# Designing a minibinder against a phage portal protein

A tyrosine on the target, a phage portal protein, offers a binder both an aromatic ring to lean on and a hydroxyl for hydrogen bonding. It belongs to a broad site of helices and loops, met here by a three-helix, 63-residue minibinder.

Target sequence: MTEELLKEAEVLVEESNEEEIEFDFLKEIELANDAGVTRTVYAPNIVPGRVYRKAISLQYQTRQRMYKNDGKGKYEKDEKGHYIPLEATEESELGLLELQEEFLVEYFNNQFTVEELRNGLDARKYQETLDHAYNSALGNPTVEVKKK

Starting binder: SEEEINEVMDFVVDKVLEEGFSEKRIYFVFKKAAKLLAKYFGHSPSASFFIFQQFVFRLEDRQ

Here is the predicted structure of the unmutated complex.
């Protein structure tokens, strides 16, 4: 298992050196109303610094909920030098999901509410869309979102 | 397992630094590797996102 996975990771790194990097920033989403009629909401043409700063904040809030820490930026490590993961709970996972949802709303300049997002965005695209907004705001490359 | 994940993550981070990849290419690799690890070890739709964050954090720790 681990040996096979390491070989797969090695191939992945080698192949990715040759791949063309794509930047496919999130430009729009479709939200359905209660009648199932969809509307298209467009992202602003720019990502304001305000939204960029919130993406950075989301990054740190995620770390604070993933790893044992003192709440002030110091993270505990085990004897092998690895950060110590916190146990995931329903509360912690839904709390992080809510932060991602709030970020997506901010990314779209508050053109819809979190409730409209929760009720209108296709659940099969939900996490992918949240991730896409985060990465778009930080200027990160798009990977395999359009491939299978 | 946690040990398997750590081993693969360390390998990937060390490899991209050894090869001298640009920051954008490093993040590209991290996203692909996070999807790979989520396939084997993830149990929620958010697994790939969290694993990507772990890669970024490990990279920062080495710099």

All structures and outcomes here are computational predictions about the interface, not measurements. Mutations are always in the binder, and each design is compared with its parent, the best design so far.

## p.Phe21Met/p.Pro45Gly/p.Ser48Arg

Q: What do two loop mutations and an arginine in helix 3 do?

A: Predicted affinity is about unchanged, so the parent stays. Arg48 gains a salt bridge to target Glu144, but Met21 loses phenylalanine's contact with target Val13, and Gly45 hardly reaches target Gln127. Gains and losses may cancel.

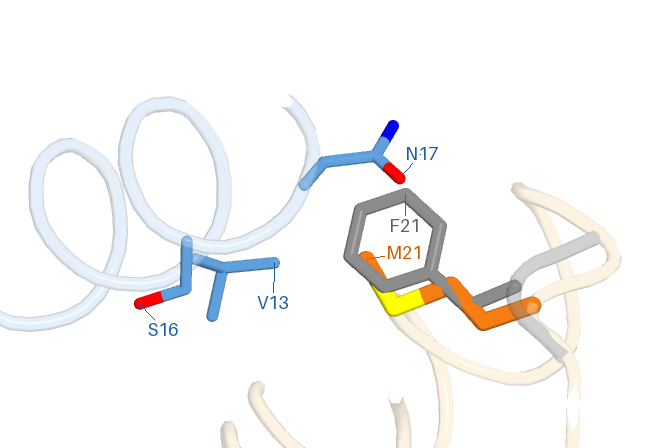
The p.Phe21Met site, with the old side chain gray, the new one orange and target Val13, Ser16 and Asn17 blue. In every panel, a dashed line is a polar contact in that particular model; the discussion ignores those that don't recur across predictions.

## p.Lys24Pro/p.Pro45Gly/p.Ser46Gln

Q: How does Gly45 fare alongside proline in helix 2 and glutamine in helix 3?

A: The calculation shows no clear preference, and the parent remains. Gln46 reaches further than serine, adding contact with target Leu97 and a hydrogen bond to target Gln100. Possibly offsetting this, Pro24 and Gly45 largely give up packing against target Phe23 and Gln127, respectively.

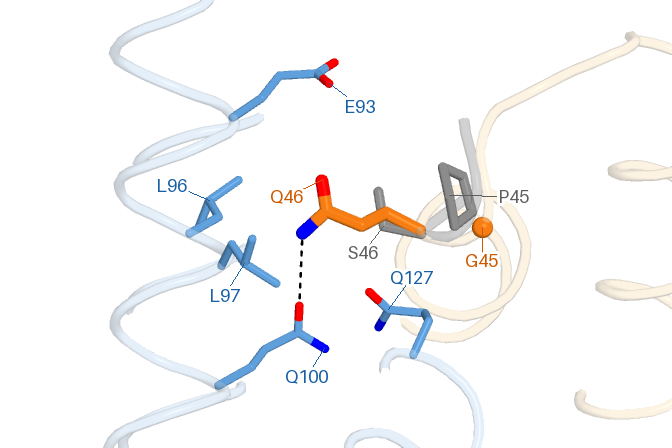
Mutations p.Ser46Gln/p.Pro45Gly beside target Leu97, Gln100 and Gln127.

## p.Lys35Glu/p.Phe49Trp/p.Gln53Asn

Q: What follows a charge reversal in helix 2, with a larger ring and shorter amide in helix 3?

A: The modelled interaction gets weaker. Glu35 loses lysine's hydrogen bond to the target Val143 backbone. Trp49 adds contacts with target Leu58 and Thr62, while Asn53 keeps the hydrogen bond to target Tyr134 but loses glutamine's packing. The extra bulk apparently cannot compensate.

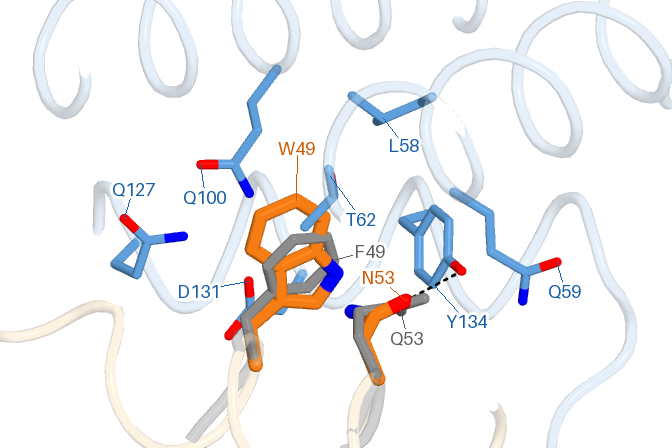
Mutations p.Phe49Trp/p.Gln53Asn among target Leu58, Thr62 and Tyr134.

## p.Asn6Ser/p.Tyr27His/p.Lys35Tyr

Q: What if position 35 becomes aromatic, with serine in helix 1 and histidine in helix 2?

A: This design is strongly disfavored by the calculation. His27 gains a hydrogen bond to target Asn140, but Ser6 falls short of target His82, and Tyr35 loses the bond to target Val143. Lysine's flexible reach may suit that backbone better than a rigid ring.

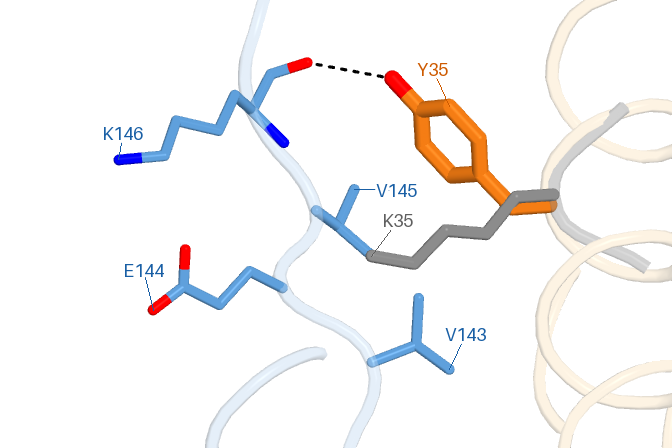
Mutation p.Lys35Tyr near target Val143, Glu144 and Val145.

## p.Arg25Thr/p.Phe28Tyr/p.Pro45Gly

Q: How do a shorter side chain and an added ring hydroxyl in helix 2 combine with Gly45?

A: They are expected to reduce affinity. Tyr28 adds a hydrogen bond to target Glu19, but Thr25 loses arginine's bonds to the backbone of target Ser16 and Glu19, and Gly45 loosens contact with target Gln127. Threonine is probably too short to replace arginine here.

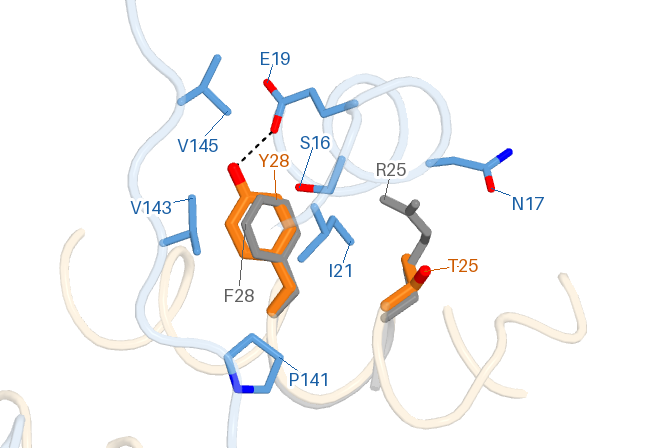
Mutations p.Phe28Tyr/p.Arg25Thr with target Ser16, Glu19 and Ile21.

## p.Lys31Gln/p.Tyr40Lys/p.Phe50Leu

Q: What comes of glutamine and lysine in helix 2, plus leucine in helix 3?

A: The mutations are predicted to stabilize the complex, and this design becomes the parent. Gln31 keeps the bond to the target Pro141 backbone and adds one to target Asn135. Lys40 turns tyrosine's hydrogen bond with target Glu8 into a salt bridge, still touching target Leu5. These polar gains may outweigh the reduced packing of Leu50, which retains only target Met66.

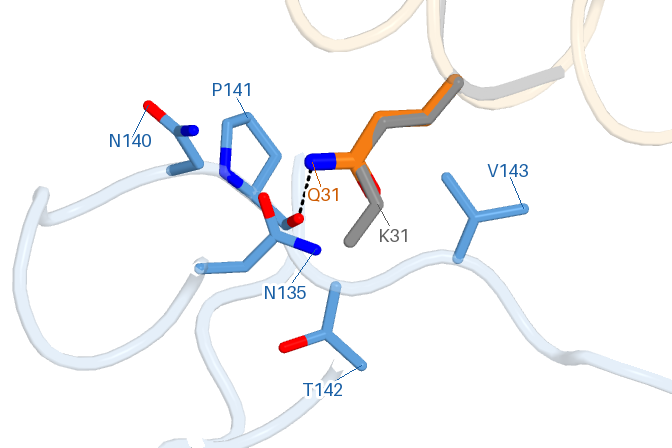
Mutation p.Lys31Gln beside target Asn135, Pro141 and Val143.

## p.Lys32Glu/p.Leu50Ile/p.Phe52Tyr

Q: What happens when a helix 2 charge flips alongside two conservative helix 3 mutations?

A: Predicted affinity falls sharply. Glu32 loses lysine's salt bridge to target Glu19 and its packing against target Val143, and may repel the target glutamate. Neighboring Gln31 also loses its bond to target Asn135. Ile50 and Tyr52 gain contact with target Leu96 and Tyr134, seemingly too little in return.

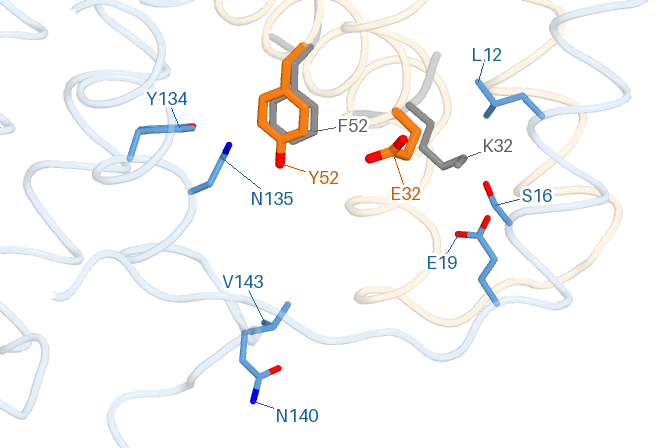
Mutations p.Lys32Glu/p.Phe52Tyr with target Glu19, Tyr134 and Val143.

## p.Tyr27His/p.Phe41Lys/p.Phe57Asp

Q: How does the binder respond when His27 accompanies two swaps of phenylalanine for charged residues?

A: The calculation disfavors the change. Lys41, in helix 2, loses contact with target Leu5. In helix 3, Asp57 forms a salt bridge with target Arg63 and a hydrogen bond with target Tyr67, but surrenders ring packing against target Tyr67 and Tyr75. His27 again bonds to target Asn140. The lost hydrophobic contacts plausibly matter more than these polar links.

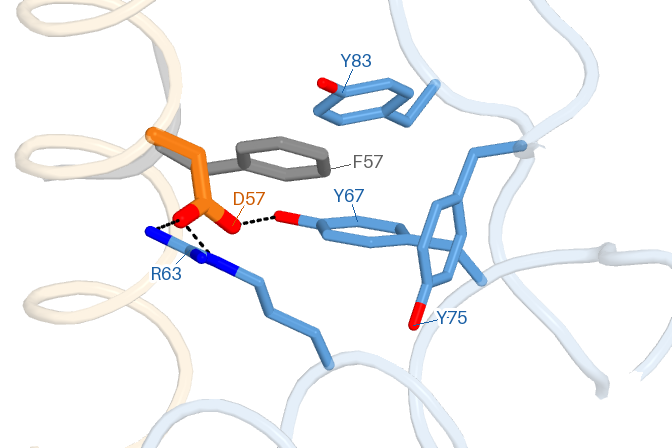
Mutation p.Phe57Asp among target Arg63, Tyr67, Tyr75 and Tyr83.

## p.Phe21Asn/p.Ala33Tyr/p.Phe49Leu

Q: What results from removing rings in a loop and helix 3 while adding one in helix 2?

A: The modelled interaction gets much weaker. Leu49 shifts toward target Met66 and Leu96, leaving target Leu58, Gln100, Asp131 and Tyr134, which a flat ring may span better. Asn21 loses packing against target Val13 and Asn17. Tyr33 reaches target Ala9 and Leu12, but binder Leu36 loses the latter contact.

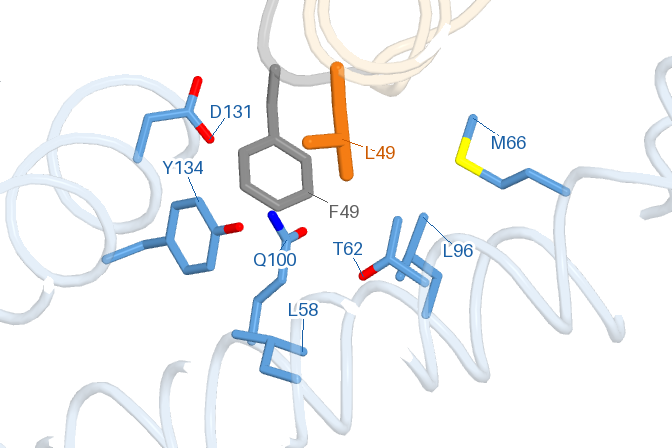
Mutation p.Phe49Leu amid target Thr62, Met66, Leu96 and Tyr134.

## p.Phe21Met/p.Pro45Gly/p.Ser46Gln

Q: How do these previously seen mutations behave together on the current parent?

A: They are expected to enhance affinity and are carried forward. Where serine made little contact, Gln46 hydrogen bonds to the target Glu93 backbone, perhaps helped by a more flexible Gly45. Met21 drops target Val13, which binder Val12 picks up, and Lys24 bonds to the target Leu138 backbone. Each mutation appeared earlier without a predicted gain, so context seems to matter.

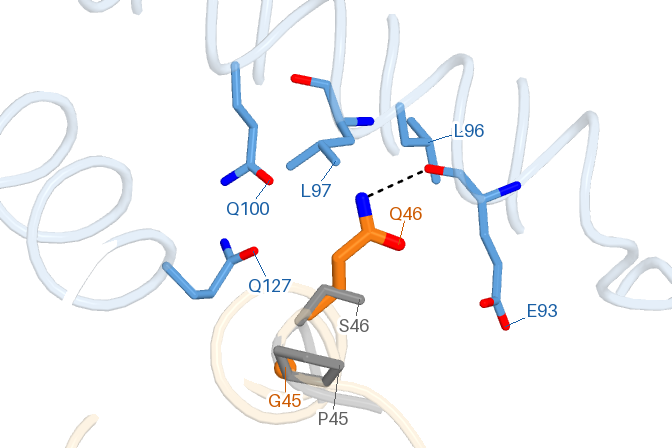
Mutations p.Ser46Gln/p.Pro45Gly near target Glu93, Gln100 and Gln127.

## p.Arg25Gln/p.Gly45Asp/p.Phe52Trp

Q: What does glutamine at position 25 do alongside a loop aspartate and a helix 3 tryptophan?

A: The trio is predicted to destabilize the complex greatly. Gln25 keeps the backbone bond to target Ser16 but loses that to target Glu19, suggesting an amide only partly replaces arginine. Asp45 touches target Gln127, Trp52 finds no partner beyond target Tyr134, and Gln31 loses its bond to target Asn135.

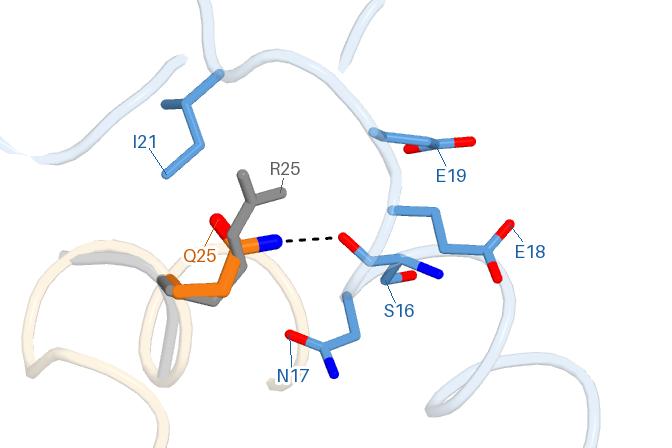
Mutation p.Arg25Gln beside target Ser16, Asn17 and Glu19.

## p.Glu2Met/p.Lys15Arg/p.Val56Thr

Q: What is the effect of methionine and arginine in helix 1, with threonine in helix 3?

A: The modelled interaction holds about steady, and the parent is kept. Arg15 adds a salt bridge to target Glu10, Thr56 gains a hydrogen bond to target Arg63, and position 2 stays peripheral. The contacts do not explain why these bonds bring no benefit.

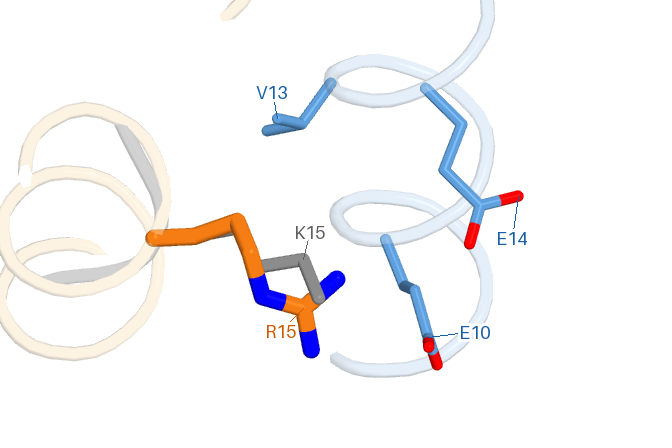
Mutation p.Lys15Arg with target Glu10, Val13 and Glu14.

## p.Val8Ala/p.Lys32Leu/p.Ser44Asp

Q: What if position 32 turns hydrophobic, with alanine in helix 1 and aspartate in a loop?

A: A large reduction in affinity is expected. Leu32 preserves packing against target Leu12 and Val143 but cannot form the salt bridge with target Glu19. Asp44 brings a like charge near target Glu93, and Ala8 no longer reaches target Leu6. All three could contribute.

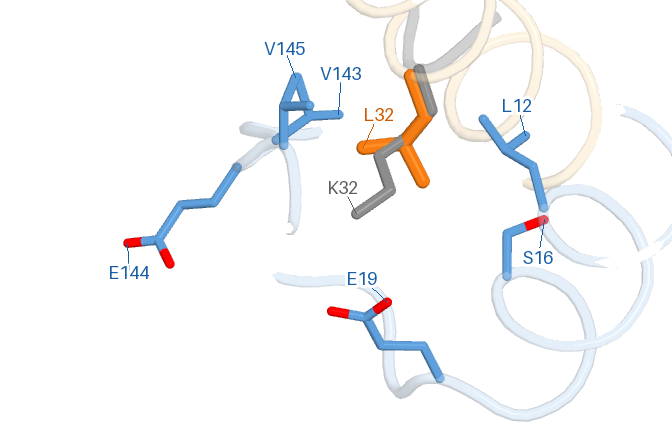
Mutation p.Lys32Leu near target Leu12, Glu19 and Val143.

## p.Glu2Asn/p.Arg25Thr/p.Gln54Met

Q: How does Thr25 fare with asparagine in helix 1 and methionine in helix 3?

A: The combination is disfavored by the calculation. Thr25 again forfeits arginine's backbone bonds. Met54 lies against target Met66 and Tyr67 as glutamine did, but lacks its hydrogen bond to that tyrosine. Asn2 remains marginal, so the missing bonds are the likelier cause.

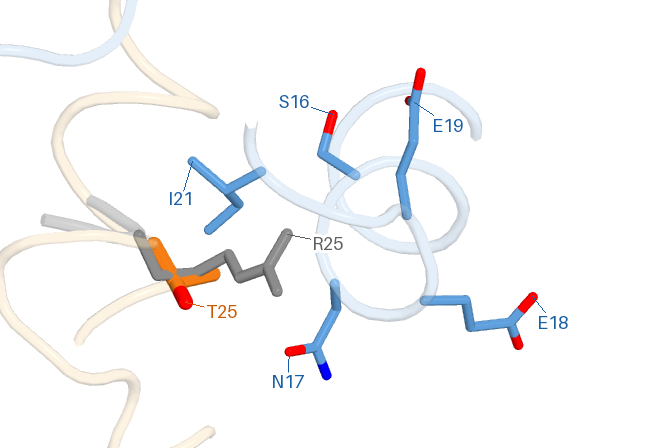
Mutation p.Arg25Thr alongside target Ser16, Glu19 and Ile21.

## p.Glu19Leu/p.Phe28Tyr/p.Val29Thr

Q: What do a leucine in helix 1 and two new hydroxyls in helix 2 produce?

A: The modelled interaction gets stronger, making this the new parent. Tyr28 and Thr29 keep their predecessors' packing while adding hydrogen bonds to target Glu19 and Ser16, respectively. Binder Leu19 settles against target Asn17, whose backbone now also bonds to Arg25. The earlier setback with Tyr28 may therefore reflect the accompanying loss of Arg25.

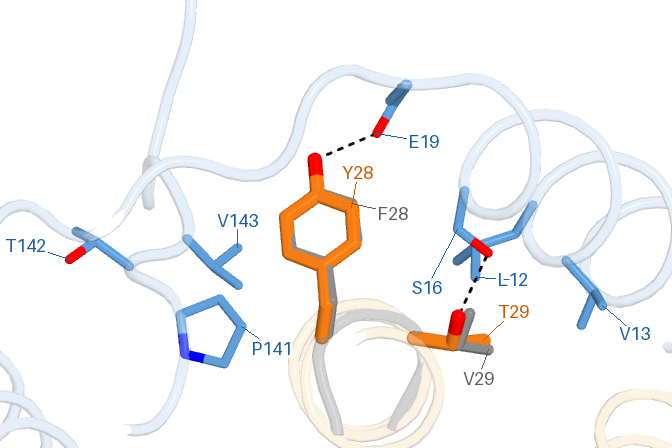
Mutations p.Phe28Tyr/p.Val29Thr beside target Val13, Ser16 and Glu19.

## p.Lys15Trp/p.Arg25His/p.Arg58Gln

Q: What follows the replacement of one basic residue in each helix?

A: This is predicted to destabilize the complex. His25 retains the backbone bond to target Glu19 but loses those to target Ser16 and Asn17, probably lacking arginine's reach and spread of donors. Trp15 touches target Val13 as lysine did, and position 58 still makes little contact.

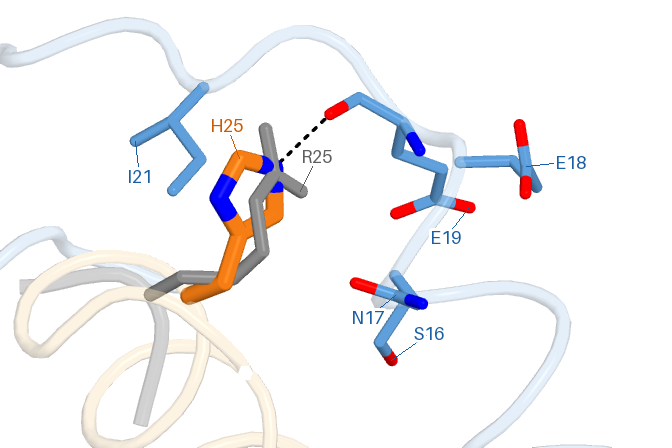
Mutation p.Arg25His with target Ser16, Asn17 and Glu19.

## p.Glu4His/p.Val16Trp/p.Lys40His

Q: How does the binder fare with two new rings in helix 1 and another in helix 2?

A: The calculation strongly disfavors this design. His40 loses the salt bridge to target Glu8, plausibly because histidine is shorter and mostly uncharged. His4 trades packing against target Leu5 for a hydrogen bond to target Thr2, and Trp16 finds no lasting partner.

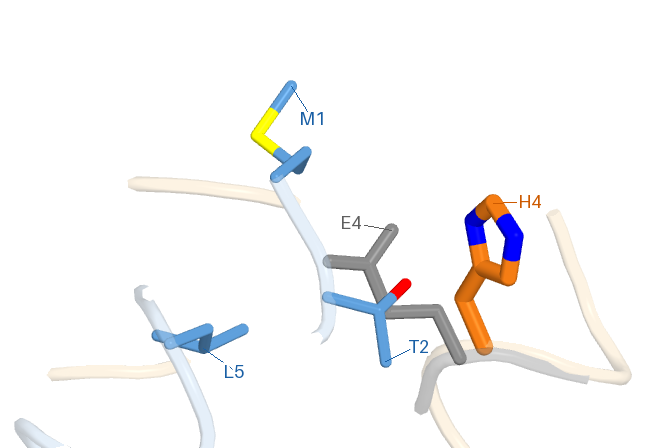
Mutation p.Glu4His near target Met1, Thr2 and Leu5.

## The resulting binder

The best design overall combines p.Lys31Gln/p.Tyr40Lys/p.Phe50Leu, p.Phe21Met/p.Pro45Gly/p.Ser46Gln and p.Glu19Leu/p.Phe28Tyr/p.Val29Thr. Its predicted interaction is far stronger than the starting binder's, and its interface is modelled with confidence.

Final binder: SEEEINEVMDFVVDKVLELGMSEKRIYYTFQKAAKLLAKKFGHSGQASFLIFQQFVFRLEDRQ

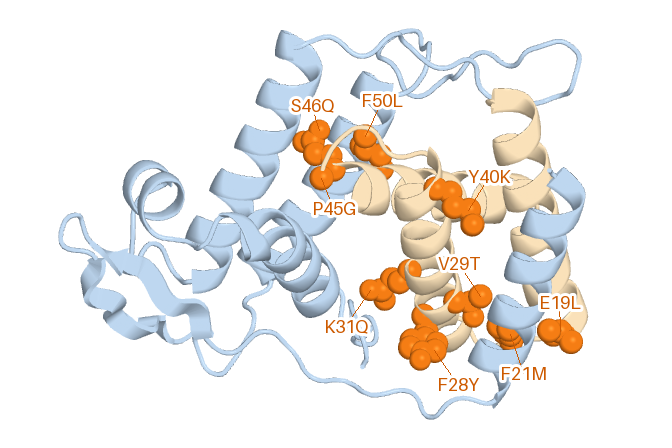
The final complex, with the target pale blue, the binder pale orange and side chains that differ from the start as orange spheres.

## What this target wants from a binder

Because mutations come in groups, preferences at single positions are inferences.

In helix 2, the predictions favor long side chains with polar tips. Arg25 bonds to the backbone of target Ser16, Asn17 and Glu19. Lys32 and Lys40 pair with target Glu19 and Glu8, while Gln31 and Lys35 meet the target loop around Val143. Tyr28 and Thr29 add hydrogen bonds without sacrificing packing.

In helix 3, they favor Phe49 beside target Tyr134 and Phe57 among target Tyr67, Tyr75 and Tyr83, with glutamines at binder positions 46, 53 and 54 supplying hydrogen bonds. Elsewhere, hydrophobic Val8 and Phe41 cover target Leu5.

The predictions argue against replacing binder Arg25, removing the positive charge at positions 32, 35 or 40, resizing Phe49, exchanging packed rings for charges, or placing an acid near target Glu19 or Glu93. New polar bonds appear most useful when existing packing and charge pairs survive.